The target is a bacterial thiamine-binding protein of the MTH1187 family: MALLAISVAPGGTGSTSVSEYVAKAIKVATEDGRVKVELGPMFSTLEGEFEDVWEVARKMHLALVEAGAPRIATSIKIDDRRDKESTIESKMSALNSRL

The starting binder is a nanobody, numbered sequentially along its chain: QVQLVESGGGSAQPGGSLRLSCAVSGSLYLISARGWFRQAPGKQRELVARIRVEDGKTNYADSVKGRFTISRDNGWNTVYLQSNSLKPEDSAVYYCNVQDIIPERRIINVYWGQGTQVTVSS

Predicted starting complex, target first:
């Protein structure tokens, strides 16, 4: 199981156009069906098998290409823990226990 | 706790049929979709068929269109895949899949069964 945080952003578009591009990428992830998706204001987090989260992230980036974005900036962070399961819930539980 | 249990896998001859079943148990928050994926050795897991709970709309991989049919019981407790005109390239582990949406948290959960083997002789 892996966690992949992703943010996609188009360059060279108007400010209102950013939301439309981001929404298209998010729809790709939620309609794919292979991975758990948690939406956030800056990043979305994908949870699933390593190969699945990578494929969904690739599709999210390409959604902006298909939408005609002239430049795309994509930020990805992966937590691929192979000695025990790491989930969105387990990471949030660890944080919450310190608050 | 959501659990998915596949059944109905096994061996078939080319041109044969198998009916896969997926029993769904546990508490689901909101219903969005049920599906079947498959994975052959050395390949990525791929969509086979999906059905949306909201409107019953179906979606199929091109490789199975006209041969496979996804369906369900009235209560959405069981999802089926009728697999006709089987080919050797349909050999794979078939996984039941459930997508469930938690709107308050903006979370789309995905649940997987353990898989059932389908083998079509060459």
């Amino acid at each position: 199981m892996a966690l992949l945080a992703i943010s996609v952003a188009p360059g060279g578009t108007g400010s209102t156009s950013v939301s439309e591009y981001v929404a298209k990428a998010i729809k790709v992830a939620t309609e794919d069906g292979r991975v758990k998706v948690e939406l956030g204001p800056m990043f979305s987090t994908l949870e699933g098998e390593f190969e699945d989260v990578w494929e969904v992230a690739r599709k999210m980036h390409l959604a902006l290409v298909e939408a005609g974005a002239p430049r795309i900036a994509t930020s990805i962070k992966i937590d691929d823990r192979r000695d025990k399961e790491s989930t969105i819930e387990s990471k949030m539980s660890a944080l919450n226990s310190r608050l | 706790q959501v659990q998915l249990v596949e059944s109905g896998g096994g061996s078939a001859q080319p041109g044969g049929s198998l009916r896969l079943s997926c029993a769904v148990s546990g508490s689901l928050y909101l219903i969005s979709a049920r599906g079947w994926f498959r994975q052959a050795p050395g390949k990525q897991r791929e969509l086979v068929a999906r059905i949306r709970v909201e409107d019953g709309k179906t979606n199929y991989a091109d490789s199975v269109k006209g041969r496979f049919t996804i369906s369900r019981d009235n209560g959405w407790n069981t999802v089926y895949l009728q697999s006709n005109s089987l080919k050797p390239e349909d050999s794979a582990v078939y996984y039941c899949n459930v997508q469930d949406i938690i709107p308050e948290r903006r979370i789309i959960n995905v649940y997987w069964g353990q898989g059932t083997q389908v083998t079509v002789s060459s």

The site runs from a target helix (T30 to D32) through a loop (G33 to V35) into a strand (K36 to L39). The binder's CDR3 pairs with this strand, backbone to backbone, while CDR2 meets the helix end. From the framework, F37 and W112 lie against target R34, and R45 forms a salt bridge with target D52. None of these binders has been made or assayed, so all structures and outcomes are predictions.

Round 1 combines the binder mutations R50→Q in CDR2 and V110→W in CDR3, and the predicted effect is strongly negative. R50 normally hydrogen-bonds to the backbone of target E31 and D32, and V110 rests on the target loop. The variant cannot be placed reliably. Glutamine may be too short or tryptophan too bulky, but the pair does not separate these possibilities.

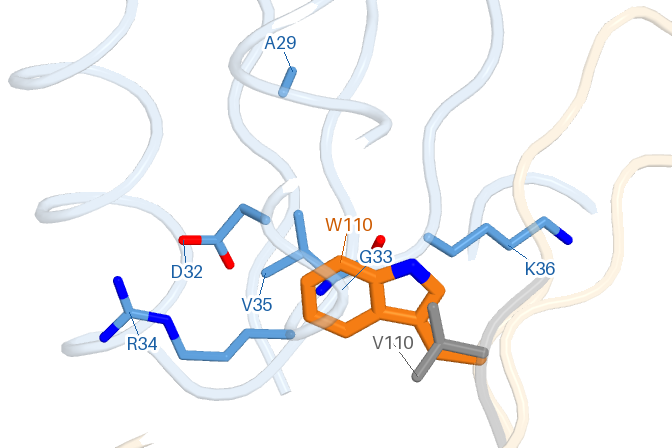
V110→W overlaid on the earlier pose near target A29 and D32 to K36, with the old side chain gray, the new one orange and target residues blue. The close-ups each come from a single predicted structure, whose polar contacts are dashed; the description keeps to bonds found in a majority of the models.

Round 2 tries I108→E with V110→H, and greatly underperforms the starting design in silico. I108 touches target T30 and V37 and shares a backbone hydrogen bond with V37. With both hydrophobic side chains replaced by polar ones, no dependable binding mode emerges, plausibly because burying them means stripping away water.

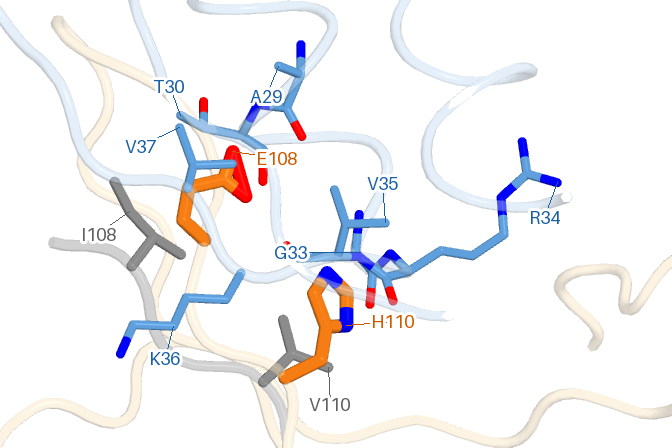
I108→E and V110→H overlaid on the earlier pose, with target T30 and G33 to V37.

Round 3 pairs R106→Q with I108→E and is predicted to impair binding severely. The original residues make backbone hydrogen bonds to target L39 and V37, respectively, whereas the variant's position is uncertain. Glutamate beside nonpolar V37 is common to this round and the previous one, making it the likelier cause.

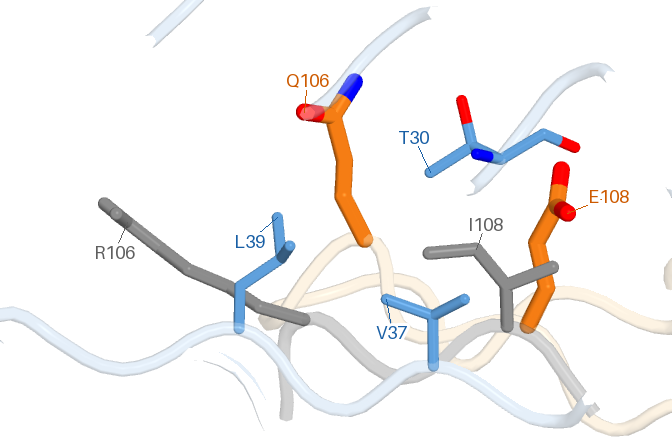
R106→Q and I108→E overlaid on the earlier pose, with target T30, V37 and L39.

In round 4, Y29→S in CDR1 accompanies R106→G, and the modelled interface improves. Position 29 has no persistent target contact before or after. Glycine gives up arginine's packing against target L39 but keeps the backbone hydrogen bond, which needs no side chain. Binder V110 also loses touch with target G33. These losses do not explain the gain, and neither mutation can be credited alone. Both are carried forward.

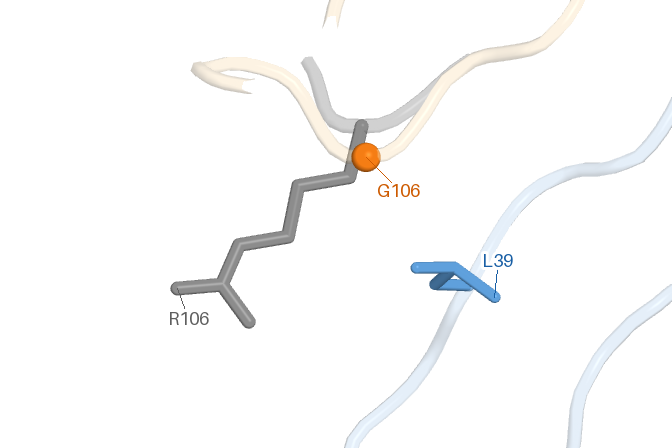
R106→G beside target L39.

Round 5 introduces S32→A and I108→T, and the predicted effect is about neutral. Binder position 32, in CDR1, makes no steady contact either way. Threonine, branched like isoleucine but smaller, keeps the contact with target T30 and the backbone bond to V37 while losing the packing against V37. Binder V110 regains target G33, which may compensate. Neither mutation is kept.

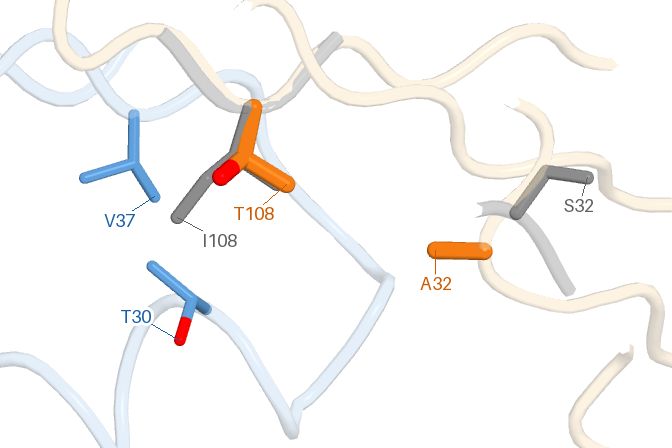
I108→T and S32→A, with target T30 and V37.

Round 6, Q99→N with G106→S, is far inferior by the score to the best design so far. Beforehand, Q99 in CDR3 hydrogen-bonds to the backbone of target T30, and G106 to that of L39. Afterwards the complex is too uncertain to interpret. Asparagine has the same amide as glutamine on a shorter arm and may fail to reach, although this round cannot exclude an effect of the serine.

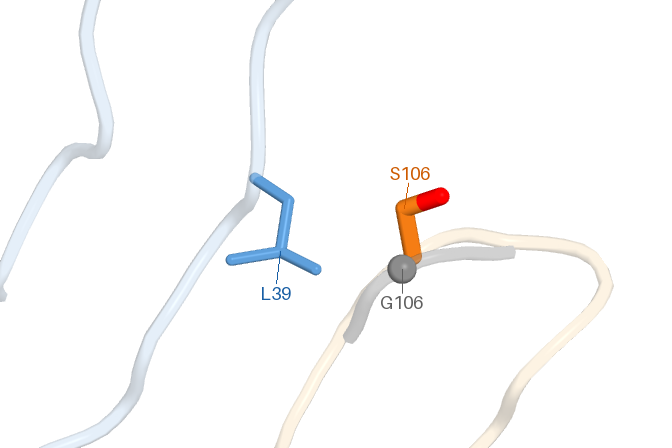
G106→S beside target L39.

With I101→L and G106→V in round 7, the modelled interface deteriorates. I101 in CDR3 only grazes target T30, and leucine makes no lasting contact. Valine retains the backbone bond to target L39 and adds packing against it. An added contact therefore does not guarantee a gain, and the cause of the decline is unclear.

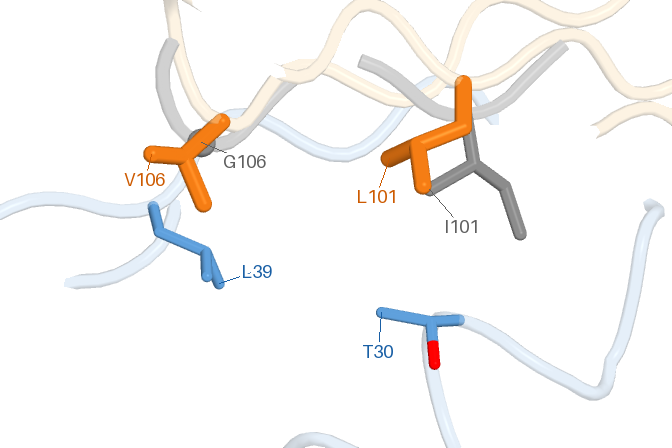
G106→V and I101→L, with target T30 and L39.

Round 8 brings L30→R and I108→F, which together are predicted to improve binding. Binder position 30, in CDR1, has no stable contact with either side chain. Phenylalanine preserves isoleucine's contacts with target T30 and V37, including the backbone bond, and extends to L39. Binder V110 again meets target G33. Fuller coverage of a largely nonpolar patch is a reasonable explanation, though a contribution from the arginine cannot be excluded. Both mutations join the best design so far.

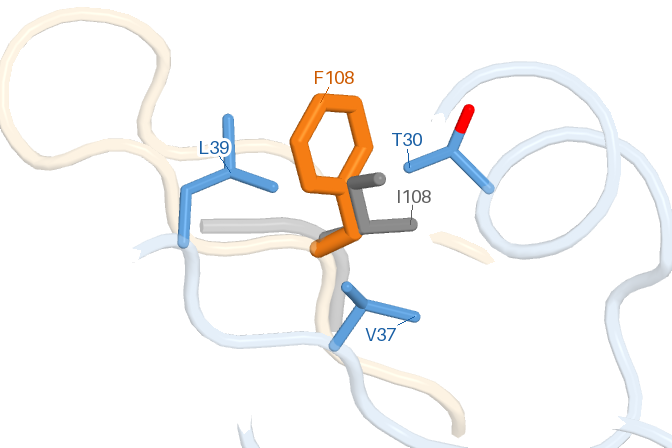
I108→F with target T30, V37 and L39.

Round 9 tests F108→Y and V110→I, and the variant underperforms in silico by a wide margin. Tyrosine keeps all of phenylalanine's contacts, isoleucine adds target K36 to valine's loop contacts, and binder R50 gains a hydrogen bond to the backbone of target D32. The contacts do not account for the loss. A poorly accommodated hydroxyl or crowding at the loop is possible.

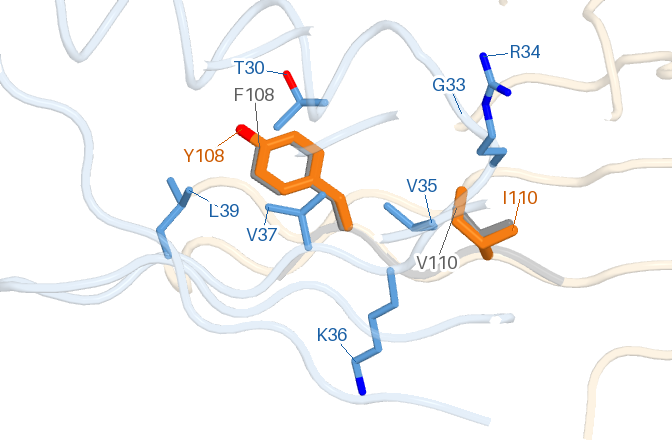
F108→Y and V110→I, with target T30, G33 to V37 and L39.

Round 10 makes G106→S alone, and the predicted effect is positive. Serine keeps the backbone bond to target L39 and also packs against it. Elsewhere, binder Q44 now touches target E51 and hydrogen-bonds to its backbone, while binder R50 gains a bond to the backbone of target T30. Arginine and valine also contacted L39, so that packing is unlikely to be the whole reason; serine may let the binder settle more favorably. The mutation is kept. It also points to Q99→N as the problem in round 6, although the background has since changed.

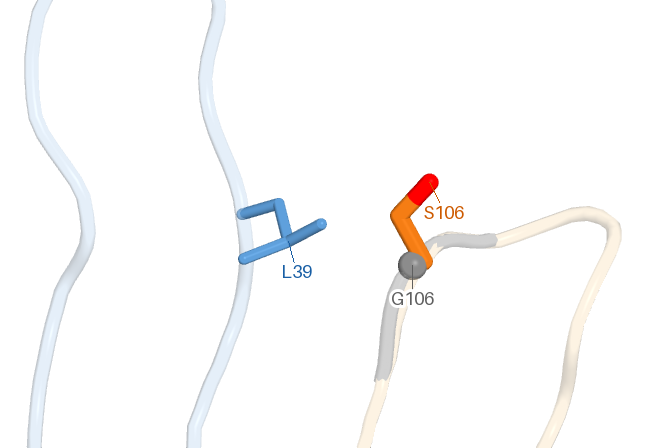
G106→S next to target L39.

Round 11 combines S106→V with I107→N and is predicted to impair binding greatly. S106 and I107 lie along the target strand at L39 and E38, but the variant finds no reliable placement. Valine at 106 has now appeared in two unfavorable pairs, and asparagine is less suited than isoleucine to an extended strand, so either could disturb the pairing.

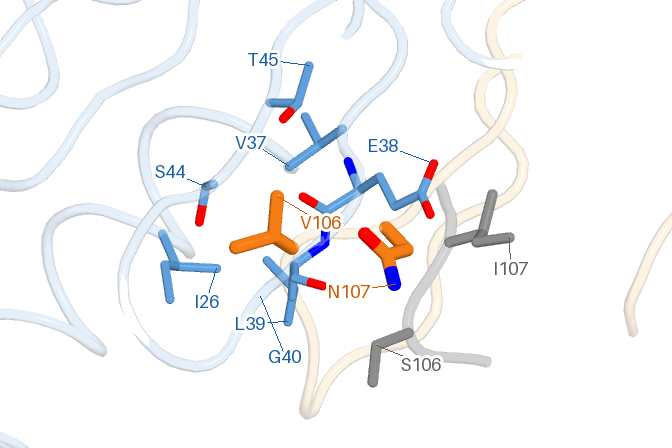
S106→V and I107→N overlaid on the earlier pose, with target residues including V37 to G40.

The single CDR3 mutation N97→D in round 12 is far inferior by the score. Asparagine hydrogen-bonds to the backbone of target G33, whereas aspartate hardly touches it. The side chains are almost the same shape, but aspartate is charged and cannot donate a hydrogen bond, so it probably faces a backbone carbonyl it cannot satisfy. A new contact between binder N109 and target K36 does not make up the difference.

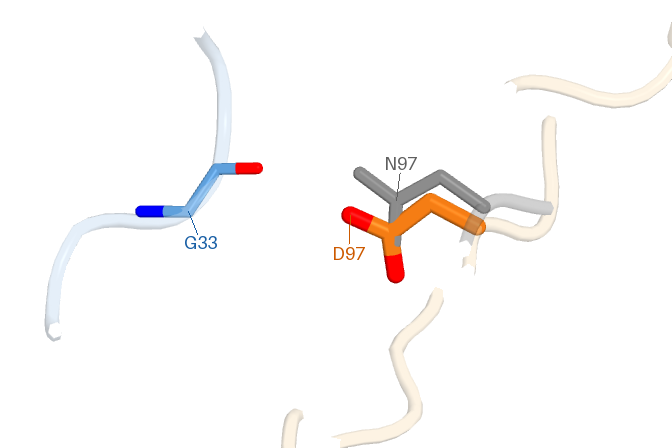
N97→D beside target G33.

Round 13 tries R50→D, with a strongly negative predicted effect. In the best design so far, R50 hydrogen-bonds to the backbone of target T30 and E31, lies against E31 and forms a salt bridge with it. The aspartate variant has no trustworthy pose. The C-terminal end of a helix exposes carbonyl oxygens, and this one also carries acidic side chains, so it probably repels a carboxylate.

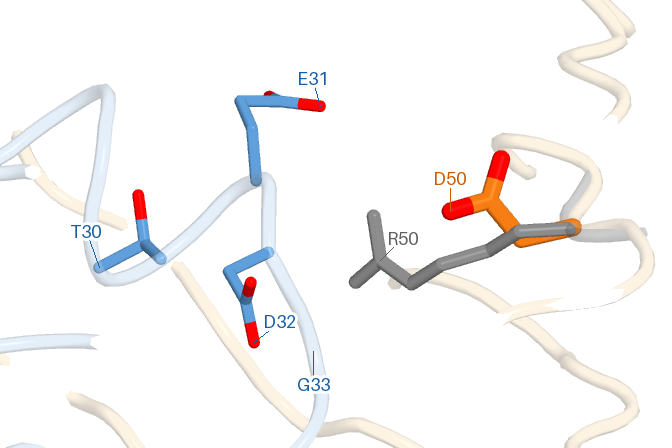
R50→D overlaid on the earlier pose, with target T30 to G33.

In round 14, R50→Y comes with F108→L, and the modelled interface deteriorates sharply. Tyrosine lacks the charge that arginine offers target E31, and leucine has less surface than phenylalanine for spanning target T30, V37 and L39. The new contacts cannot be established, nor can the loss be divided between the mutations.

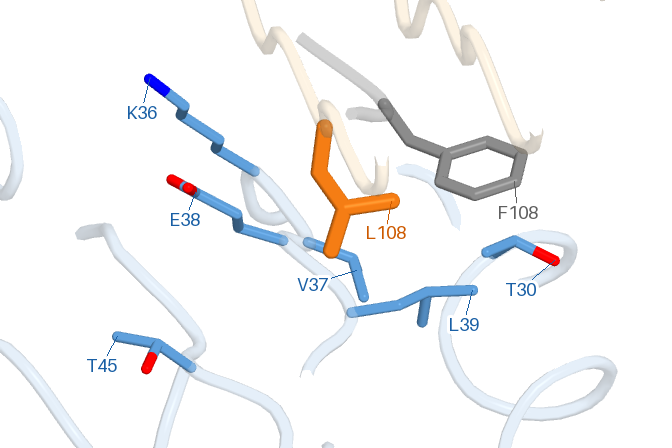
F108→L overlaid on the earlier pose, with target T30, K36 to L39 and T45.

Round 15 makes R50→N, which underperforms the best design so far in silico. Arginine's hydrogen bonds and salt bridge give way to glancing contact with target E31 and D32, and binder Q44 stops packing against target E51. The penalty is smaller than with aspartate, consistent with a short neutral residue losing the attraction without adding repulsion.

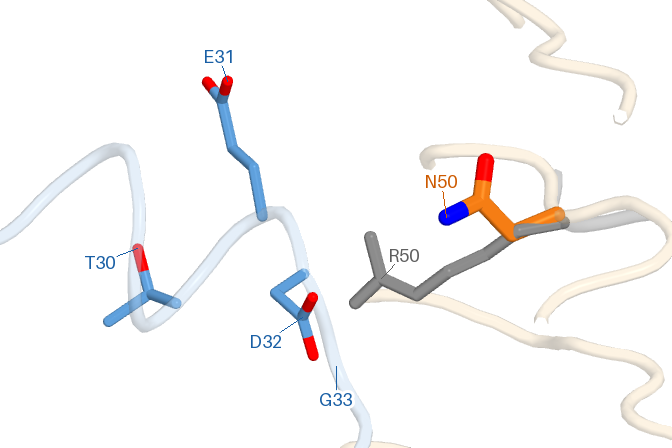
R50→N with target T30 to G33.

Round 16 pairs R50→N with N97→S and is predicted to impair binding severely. Here N50 manages a hydrogen bond to the backbone of target E31, but no salt bridge. S97 merely brushes target G33, losing the hydrogen bond, although binder F37 gains contact there. Because the decline exceeds that of R50→N alone, serine appears to add its own cost, perhaps by being too short.

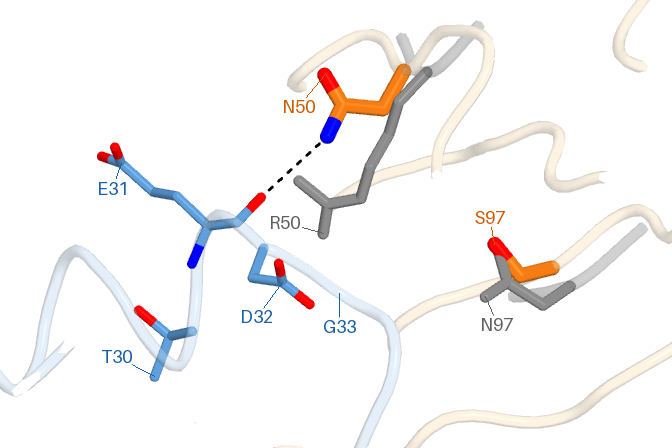
R50→N and N97→S, with target T30 to G33.

Round 17 tests F108→H, and the result is far inferior by the score. Histidine keeps the contact with target T30 and the backbone bond to V37, but loses the packing against V37 and L39. Binder Q44 shifts from target E51 to E55, and binder R50 trades its bond to the target backbone at T30 for one at D32. A smaller, more polar ring seems to cover this patch poorly.

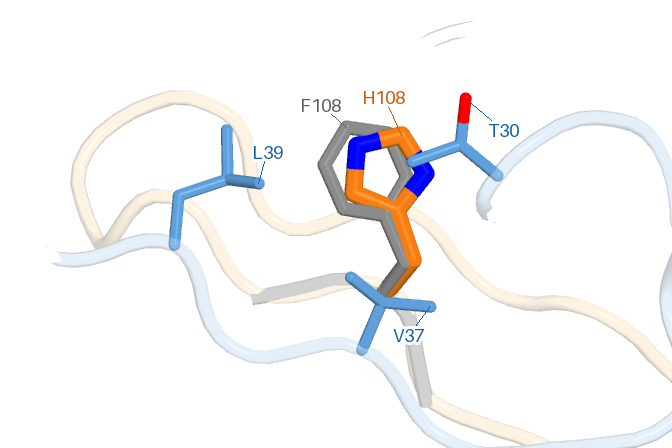
F108→H with target T30, V37 and L39.

The best design overall is that of round 10, carrying Y29→S, L30→R, R106→S and I108→F: QVQLVESGGGSAQPGGSLRLSCAVSGSLSRISARGWFRQAPGKQRELVARIRVEDGKTNYADSVKGRFTISRDNGWNTVYLQSNSLKPEDSAVYYCNVQDIIPERSIFNVYWGQGTQVTVSS

It far outperforms the starting nanobody in silico, and its interface is predicted with confidence.

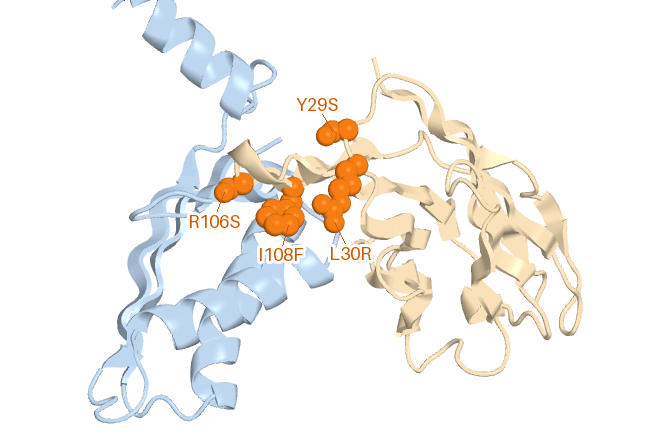
The whole final complex, with the target pale blue, the binder pale orange and side chains that differ from the start as orange spheres.

The predictions favor a binder whose CDR3 pairs with the target strand through the backbones of positions 106 and 108. Serine is the preferred side chain at 106, and phenylalanine at 108 spans target T30, V37 and L39. Histidine at 108 is disfavored, as are the pairs containing glutamate, tyrosine or leucine there, although a pair with threonine matches isoleucine. I107 against target E38 and V110 against the target loop are worth retaining, with the caution that they are only ever changed alongside other residues.

At the helix end and loop, the predictions favor hydrogen-bond donors long enough to reach the target backbone: arginine at 50, asparagine at 97 and probably glutamine at 99. Shorter side chains at these positions are best avoided, as are acidic ones at 50 and 97. Around this core, the modelled binder meets target E31 with R50 and R52, target D52 with R45 and target E51 with Q44, while its aromatic F37 and W112 lie against target R34.